# A nanobody against a DUF4382 domain-containing protein

The starting design is a 112-residue nanobody (VHH) that lies side-on against a DUF4382 domain-containing protein from Flavipsychrobacter stenotrophus, using framework residues as well as its CDR loops. The structures and effects on binding described here are a computer model's best guesses, and none has been measured.

Target sequence: MTLFIWSSCTKAEKNVTEQPTNELLTTVQLKAVNTQDPTDTPSAKWVSIPGGSLDTSNAVLYLKNSAVYDLSVIFLDESKTPASDITADIRARGNYHLVCFGISGALSLGIVPTDHDTNSPSLPIGLRNRVTTNLIGTGNLEVTLHHQPNVKNGDCAPGSIDADVNFRVHVD

Starting design: EVQLVESGGGLVQAGGSLRLSCVASGIIISISNMAWYRQPPGNERDWVATIFGGKIDYADSVKGRFTVSRDNAKNTLYLQMNSLEPEDTATYYCWDGNRYIWGQGTLVTVSS

The two are predicted to dock like this:
Amino acid sequence: MTLFIWSSCTKAEKNVTEQPTNELLTTVQLKAVNTQDPTDTPSAKWVSIPGGSLDTSNAVLYLKNSAVYDLSVIFLDESKTPASDITADIRARGNYHLVCFGISGALSLGIVPTDHDTNSPSLPIGLRNRVTTNLIGTGNLEVTLHHQPNVKNGDCAPGSIDADVNFRVHVD
Amino acid sequence: EVQLVESGGGLVQAGGSLRLSCVASGIIISISNMAWYRQPPGNERDWVATIFGGKIDYADSVKGRFTVSRDNAKNTLYLQMNSLEPEDTATYYCWDGNRYIWGQGTLVTVSS
């Protein structure tokens, strides 16, 4: 038995680790495409940049009733030039992340994740979703990004919340 | 306390049919956002179909072959699978999108 059989080989192969601690989640976008009418492509954008104004003027999503949409949830750091694509990082670490949705007010949506991680068994991520509308109304859609290392089980409860943003949604 | 229990899986020859059941307790299926997913052996979990408020939507790979229905009196969701092919081999899961709750799954094996 040797002390270094494993560790010294790994230490000679030591990672140079870049710390991503200066990334800011400034922006959450919702982009939807009506599966029955591809010209119907509603979107919404929530922005909060430190030292600047909170910009929720475009955090409003308009959906048609009795429709089915493919919805993408996009996370960015727009404090950088060019903007940093946090969505790509979340997808790459999908085994530790879950996007969850909270619905309130006079809003009714069926939201089903259509993307998945590589856990065993694999579980949804929620960056891609199928959204169904069946009732006219207006309300709030809360989008939360959960970080669930080693505790992801398909439930929104475990882990911590990396983002918690709200969109106004109109179904008409 | 919320529980989803799938059943009806088994071995079937290509071209055959099966009906899966998902019995729910602790939730009301008729007002829930419900879905079927499947996980082929050694592969990722795939969305199959959704039912919400009377509207049903299917993945392209199963349209015309699979039918979702429910029996509100029995609080049970069904997946009727027709014209089965070997690529339909998977563990099938019922999912409740209101609480993010999964069933335990039922295995479907389609032999050629």
């Amino acid at each position: 038995m040797t002390l270094f059989i494993w560790s010294s080989c790994t230490k000679a192969e030591k990672n140079v680790t870049e710390q991503p601690t200066n990334e800011l989640l400034t922006t959450v976008q919702l982009k939807a495409v009506n599966t029955q009418d591809p010209t119907d492509t509603p979107s919404a954008k929530w922005v909060s940049i430190p030292g600047g104004s909170l910009d929720t003027s475009n955090a409003v999503l308009y959906l048609k009733n009795s429709a089915v949409y493919d919805l993408s949830v996009i996370f960015l750091d727009e404090s950088k030039t060019p903007a940093s694509d946090i969505t790509a990082d979340i997808r790459a670490r999908g085994n530790y992340h879950l996007v969850c949705f909270g619905i309130s007010g006079a809003l009714s949506l069926g939201i089903v994740p259509t993307d998945h991680d590589t856990n065993s068994p694999s579980l949804p991520i929620g960056l891609r979703n199928r959204v169904t509308t069946n009732l006219i109304g207006t309300g709030n859609l809360e989008v939360t990004l959960h970080h669930q290392p080693n505790v992801k089980n398909g439930d929104c409860a475990p882990g911590s919340i990396d983002a918690d943003v709200n969109f106004r949604v109109h179904v008409d | 306390e919320v529980q989803l229990v799938e059943s009806g899986g088994g071995l079937v020859q290509a071209g055959g049919s099966l009906r899966l059941s998902c019995v729910a307790s602790g939730i009301i299926i008729s007002i829930s956002n419900m879905a079927w997913y499947r996980q082929p052996p050694g592969n990722e979990r795939d969305w199959v179909a959704t039912i919400f408020g009377g509207k049903i939507d299917y993945a392209d790979s199963v349209k015309g072959r699979f039918t979702v229905s429910r029996d509100n009196a029995k609080n049970t969701l069904y997946l009727q699978m027709n014209s089965l092919e070997p690529e339909d081999t998977a563990t099938y899961y019922c999912w409740d999108g209101n609480r993010y709750i999964w069933g335990q799954g039922t295995l479907v094996t389609v032999s050629s």

Numbering runs sequentially along each chain and follows no antibody scheme. The binder's Ala35, Tyr37, Trp47, Thr50 and Trp95 gather around Val112 on a target strand, and its Asn33 and Phe52 meet nearby Gly110. In CDR2, Lys55 rests on target Val68 and Thr132, and Asp57 forms a salt bridge with target Arg130. Framework residues Gln39, Glu44, Arg45 and Trp102 hold the target loop running from His116 to Pro124, while Tyr100 in CDR3 reaches target Cys100, Phe101 and Cys156.

Each trial mutates the incumbent, the best design so far, and is compared with it. Mutations always refer to the binder.

Trial 1. After N33A and G54D, the binder likely binds far more tightly. In CDR1, Asn33 lies against target Gly110 and hydrogen-bonds to the backbone of Ile111, whereas Ala33 keeps only the Gly110 contact. Glycine leaves the target strand exposed, so a methyl group may fit there without the cost of stripping water from an amide. In CDR2, Asp54 grazes target Asn134, where Gly54 has no steady contact. The binder's Lys55 also gains Asn134, and its Tyr37 leaves target Val112. Either mutation could account for the gain, and both are carried forward.

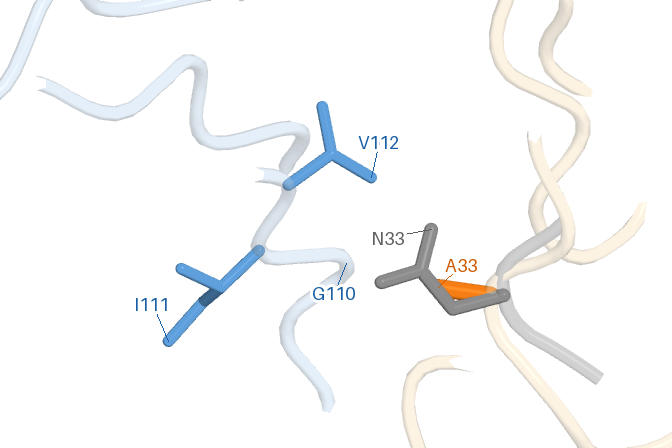
N33A beside target Gly110, Ile111 and Val112, with the old side chain gray, the new one orange and the target's residues blue. In every panel, a dashed line is a polar contact in that particular model; the text goes by what most predictions agree on, which may be fewer bonds.

Trial 2. The binder bearing A33N, I56T and Y100F is predicted to engage the target far less tightly than the incumbent does. It has no reliable docked position, so its contacts cannot be read. Asn33 brings the amide back beside target Gly110, and position 56 in CDR2 has no steady contact to lose. Phe100 lacks the hydroxyl that presumably bonds Tyr100 to the backbone of target Phe101. The loss cannot be assigned to one mutation, and the incumbent stays.

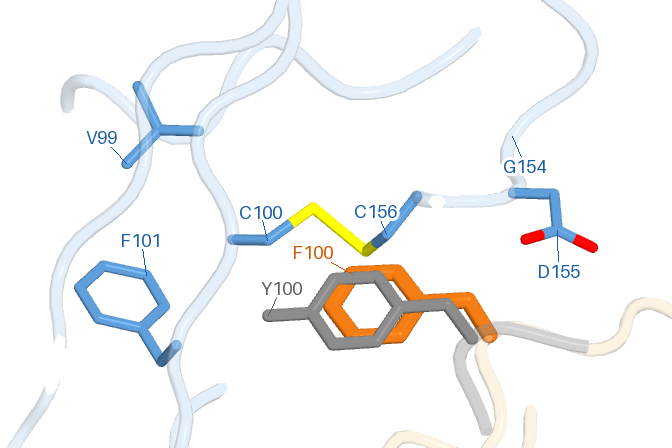
Y100F near target Cys100, Phe101 and Cys156.

Trial 3. With T50P and D54H, the binder likely ranks far below the incumbent. Pro50 still meets target Val112, and His54 brushes target Asn134 much as Asp54 does. The binder's Ala35 and Tyr37 gain Val112 while Trp47 loses it, and its Phe52 gains a backbone hydrogen bond to Asn134 while Lys55 loses that residue. These exchanges do not explain the drop. Proline may strain the strand leading into CDR2, or the lost charge at 54 may matter. Neither mutation is kept.

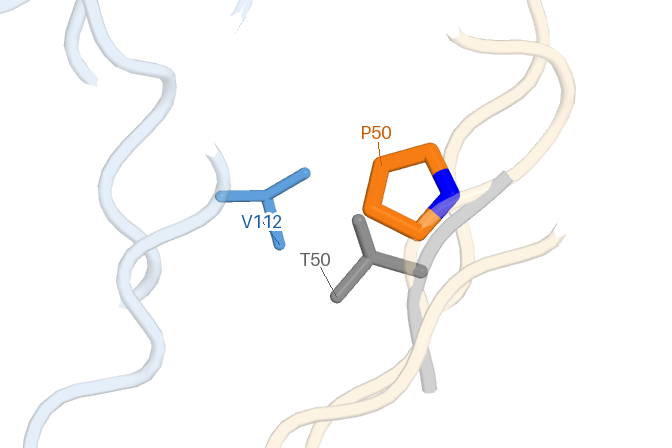
T50P against target Val112.

Trial 4. For the I56T and Y58H variant, the predicted verdict is an improved binder. Neither isoleucine nor threonine at 56 touches the target steadily, and His58 gives up the faint contact of Tyr58 with target Arg130. The contacts do not account for the gain, though smaller, more polar side chains may suit these CDR2 positions outside the interface. Both mutations join the incumbent.

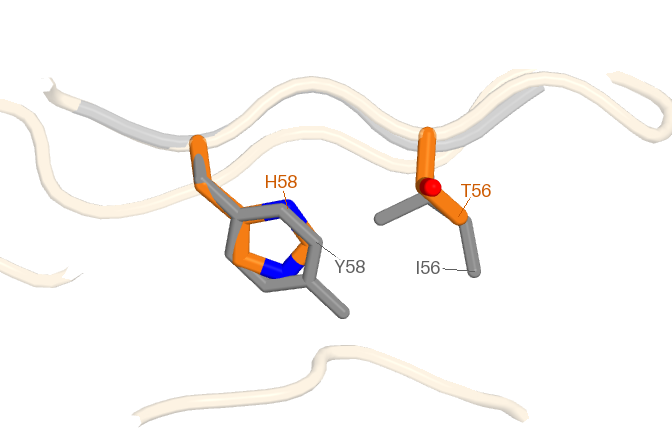
Y58H and I56T, with no target residue close enough to be drawn.

Trial 5. After D54P and Y100I, the binder likely binds far more loosely. Pro54 sits more fully on target Asn134 than Asp54 does, but restricts the CDR2 turn. Ile100 only skims target Gly154, giving up the tyrosine's contacts with Cys100 and Cys156 and its hydrogen bond to Phe101. The binder's Arg45 also loses a hydrogen bond to the backbone of target Ser122, while Tyr37 regains target Val112. Either mutation could be responsible, and both are dropped.

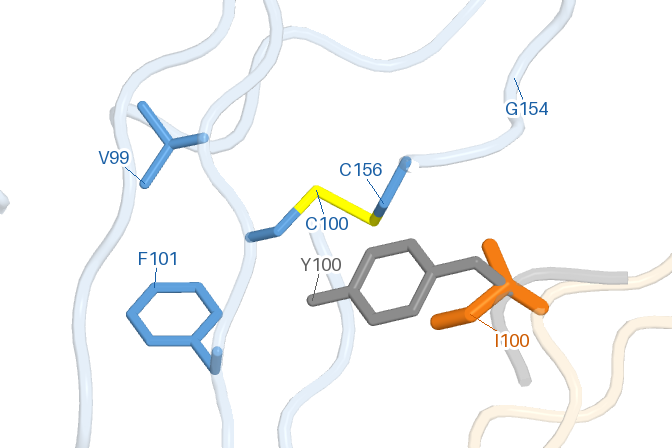
Y100I near target Cys100, Phe101, Gly154 and Cys156.

Trial 6. The binder bearing T50R and Y100A is expected to hold the target far less tightly than the incumbent does. The model cannot place it with confidence. Thr50 fits against target Val112, and a long, charged arginine probably finds little room on that nonpolar patch, which also lies near target Arg130. Alanine removes the ring that reaches the target's cysteines from position 100. The incumbent is unchanged.

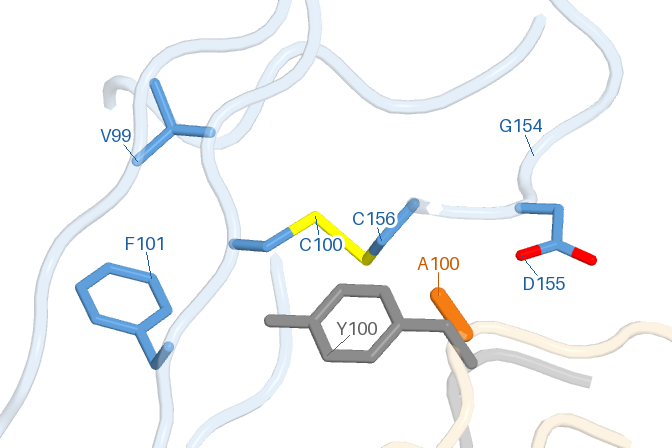
Y100A laid onto the earlier design's pose, near target Cys100, Phe101 and Cys156.

Trial 7. With G53Y and Y100V, the binder likely falls far below the incumbent. Tyr53 spreads over target Asn134 and Leu135, where Gly53 only brushes Asn134. Val100 keeps target Cys156 but loses Cys100 and Phe101. The binder's Ala35 and Tyr37 gain target Val112, its Arg45 gains a backbone hydrogen bond to target His116, and its Glu44 loses target Ser122. The added contacts bring no overall benefit, perhaps because the CDR2 turn needs glycine's flexibility or because position 100 disfavors valine. Neither mutation is kept.

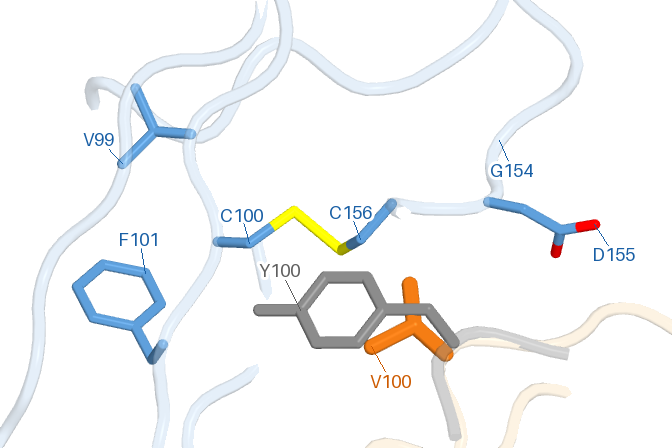
Y100V near target Cys100, Phe101 and Cys156.

Trial 8. The A35M and D57E variant is judged a severely impaired binder by the prediction. No dependable complex emerges. Ala35 just reaches target Val112 amid larger binder residues, so methionine may overfill the space. Asp57 lies on target Val68 and pairs with Arg130. Glutamate keeps the charge, but its extra methylene could misalign the salt bridge. The incumbent stands.

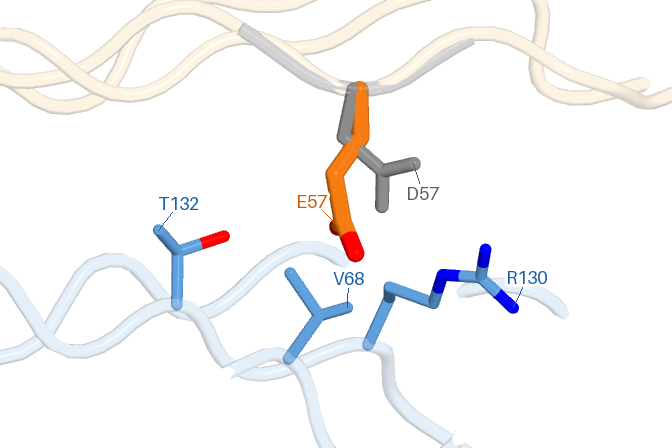
D57E laid onto the earlier design's pose, near target Val68, Arg130 and Thr132.

Trial 9. After A33N and K55R, the binder likely binds far more weakly. Asn33 keeps target Gly110 and recovers its hydrogen bond to the Ile111 backbone. Arg55 touches the same target residues as Lys55, namely Ser66, Thr132 and Asn134, although the binder's Phe52 loses Thr132. So small a shift hardly explains the drop. The return of Asn33, shared with trial 2, is one suspect and the bulkier arginine another. Both are discarded.

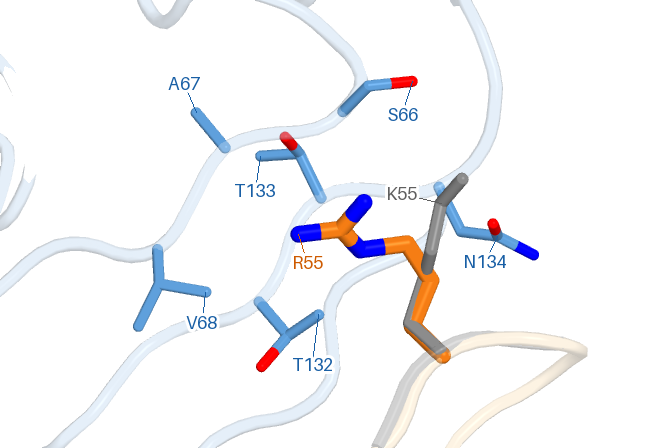
K55R near target Ser66, Thr132 and Asn134.

Trial 10. The binder bearing A33N and D54G is predicted to grip the target far less tightly than the incumbent does. Asn33 again bonds to the backbone of target Ile111, and Gly54 grazes target Asn134 as Asp54 does. The binder's Lys55 loses Asn134 and its Tyr37 regains target Val112. This reversal of trial 1 supports the value of Ala33 and Asp54 as a pair without separating them, and shows that an extra hydrogen bond need not improve a design. The incumbent keeps both residues.

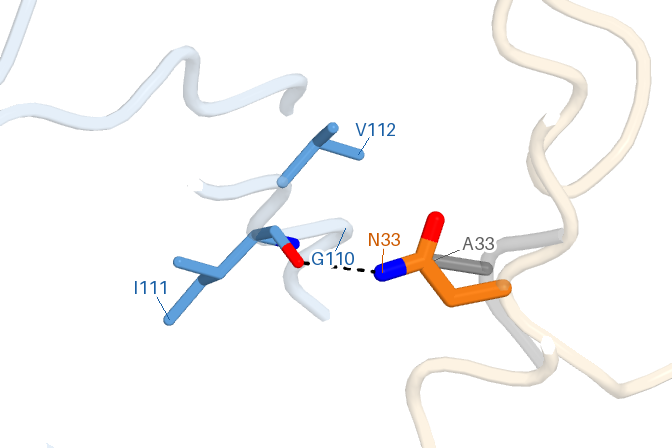
A33N beside target Gly110, Ile111 and Val112.

Trial 11. With T50S, H58Y and Y100L, the binder likely ranks above the incumbent. Ser50 keeps the contact with target Val112 using a smaller side chain, and Tyr58 restores a light touch on target Arg130. Leu100 only skims target Gly154 and Cys156, with no hydrogen bond to Phe101, so that bond is dispensable in this combination. The binder's Arg45 gains target Pro121, and its Lys55 loses target Asn134. Serine may ease crowding around Val112, and leucine, lacking the β-branch of isoleucine and valine, may suit CDR3 better than they do. None of the three is tested alone, and all are carried forward.

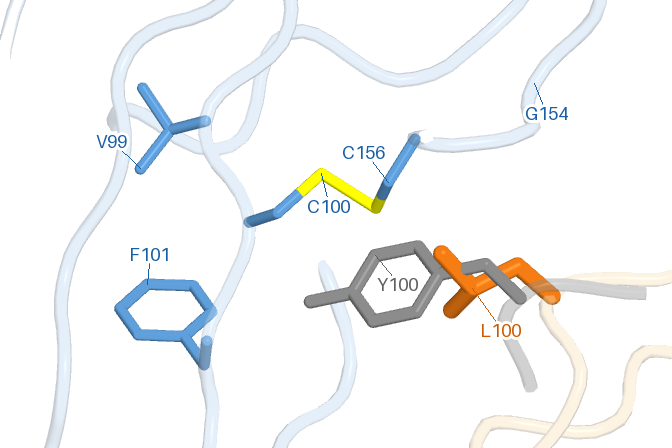
Y100L near target Cys100, Phe101, Gly154 and Cys156.

Trial 12. For the F52W and D57N variant, the computed verdict is a greatly impaired binder. Its placement on the target is uncertain. Phe52 covers target Ser108, Leu109, Gly110, Thr132 and Asn134, a shallow surface that tryptophan's larger ring may not match. Asn57 is about the size of Asp57 but lacks the charge for a salt bridge with target Arg130. The incumbent remains.

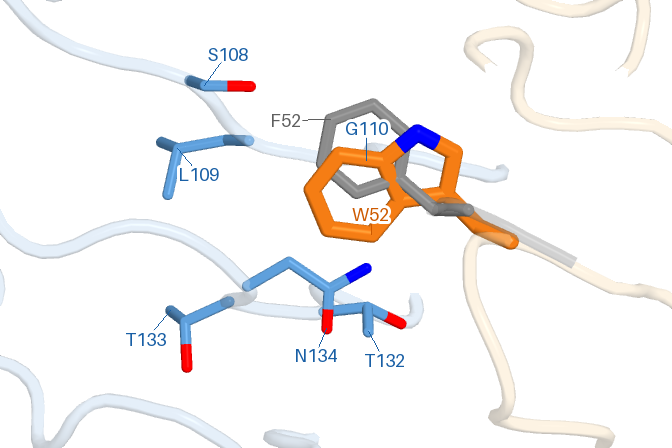
F52W near target Ser108, Leu109, Gly110, Thr132 and Asn134.

Trial 13. After A33G and F52L, the binder likely binds much more loosely. The model finds no convincing way to dock it. Ala33 and Phe52 both cover target Gly110, and these mutations remove the methyl group of one and the flat ring of the other. Together they may leave a gap over a residue with no side chain to fill it. Neither is kept.

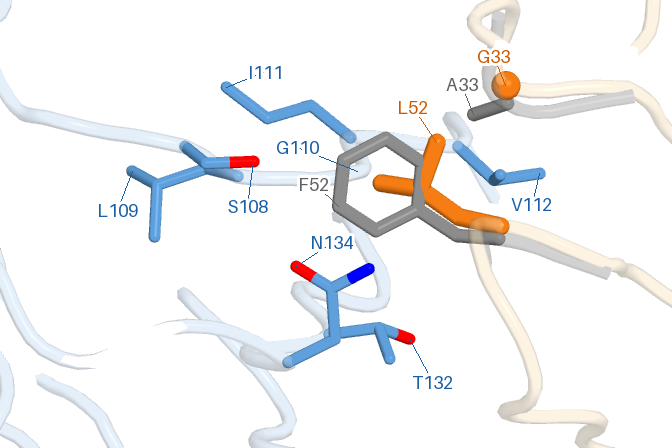
F52L and A33G laid onto the earlier design's pose, near target Ser108, Leu109, Gly110 and Thr132.

Trial 14. The binder bearing A33L, K55Y and D57A is expected to engage the target far more weakly than the incumbent does. Its bound position is unresolved. Leucine may be too large for the space at target Gly110. Tyrosine replaces the flexible Lys55, which lies along target Ser66, Val68 and Thr132, and Ala57 cannot pair with target Arg130. Any of these could contribute, and all are dropped.

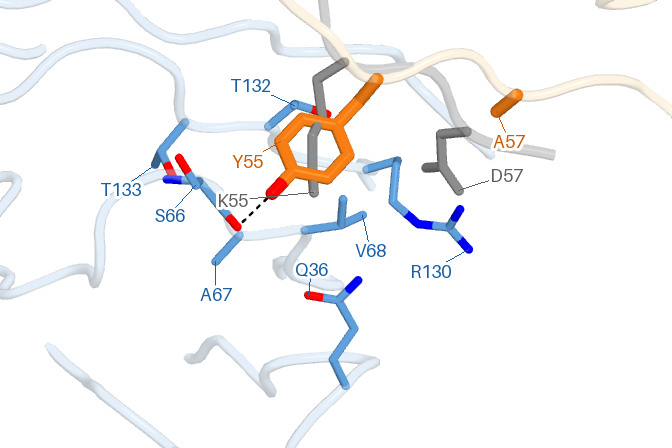
K55Y and D57A near target Ser66, Val68, Arg130 and Thr132.

Trial 15. With K55Y and D57W, the binder likely ranks far behind the incumbent. Again no trustworthy complex forms. Two rigid rings replace the lysine on target Ser66, Val68 and Thr132 and the aspartate facing target Arg130. Because Ala33 is intact here, the CDR2 pair is enough for a large predicted loss, plausibly through crowding and the missing salt bridge. The incumbent is retained.

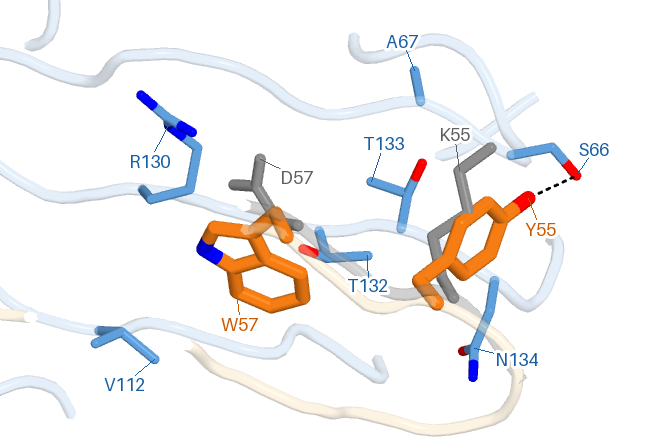
K55Y and D57W near target Ser66, Arg130 and Thr132.

Trial 16. The S50Y and G53T variant is, by prediction, a badly impaired binder. It too lacks a credible docked position. Tyrosine probably overfills the space between Ser50 and target Val112, as arginine may in trial 6. Threonine replaces the glycine beside target Asn134 and could stiffen the turn. Neither mutation is adopted.

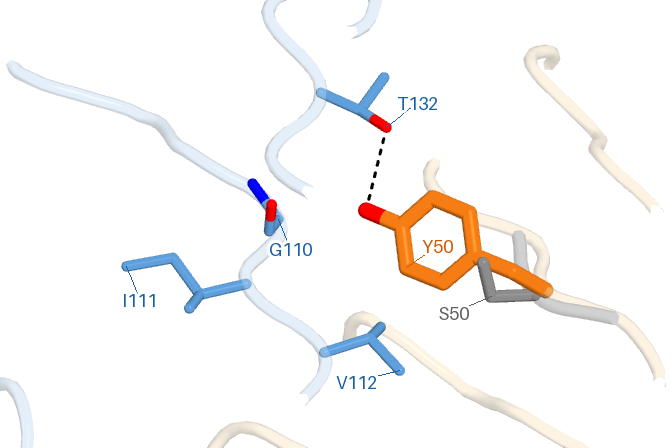
S50Y near target Gly110, Ile111, Val112 and Thr132.

The best design overall comes from trial 11 and differs from the start by N33A, T50S, G54D, I56T and Y100L. Its interface is modelled with confidence, and it is predicted to bind far better than the starting design.

Final design: EVQLVESGGGLVQAGGSLRLSCVASGIIISISAMAWYRQPPGNERDWVASIFGDKTDYADSVKGRFTVSRDNAKNTLYLQMNSLEPEDTATYYCWDGNRLIWGQGTLVTVSS

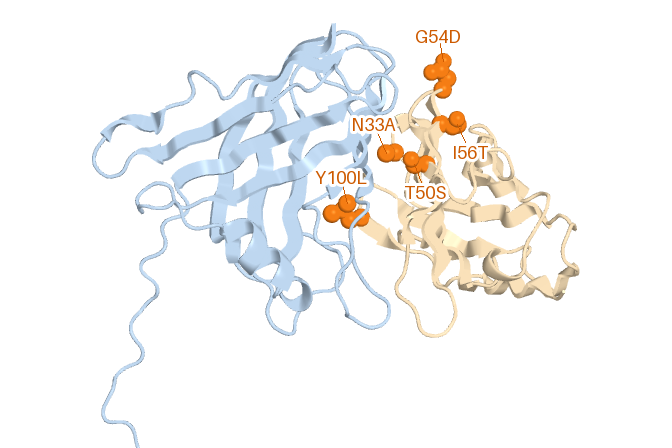
The whole final complex, with the target pale blue, the binder pale orange and the side chains that differ from the start shown as orange spheres.

The predictions favor a close fit along the target strand from Gly110 to Pro113. On the binder, this means alanine at 33 and phenylalanine at 52 over Gly110, and a small serine or threonine at 50 against Val112, with Trp47 and Trp95 alongside. Lys55 suits the surface of target Ser66, Val68 and Thr132, and Asp57 supplies a short acidic partner for target Arg130. The binder's Tyr37 bonds to the backbone of target Pro113, and its Glu44, Arg45 and Trp102 hold the target's His116 to Pro124 loop, though none of these framework residues is varied. Gly53, Asp54, Thr56 and Leu100 belong to the favored combination despite making little or no direct contact.

The predictions disfavor variants with asparagine, glycine or leucine at 33, bulk at 35 or 50, proline at 50 or 54, or replacements for Phe52, Gly53, Lys55 or Asp57, even conservative ones. Every trial combines mutations, so these preferences are inferred from groups of changes, and an added contact is no guarantee of better predicted binding.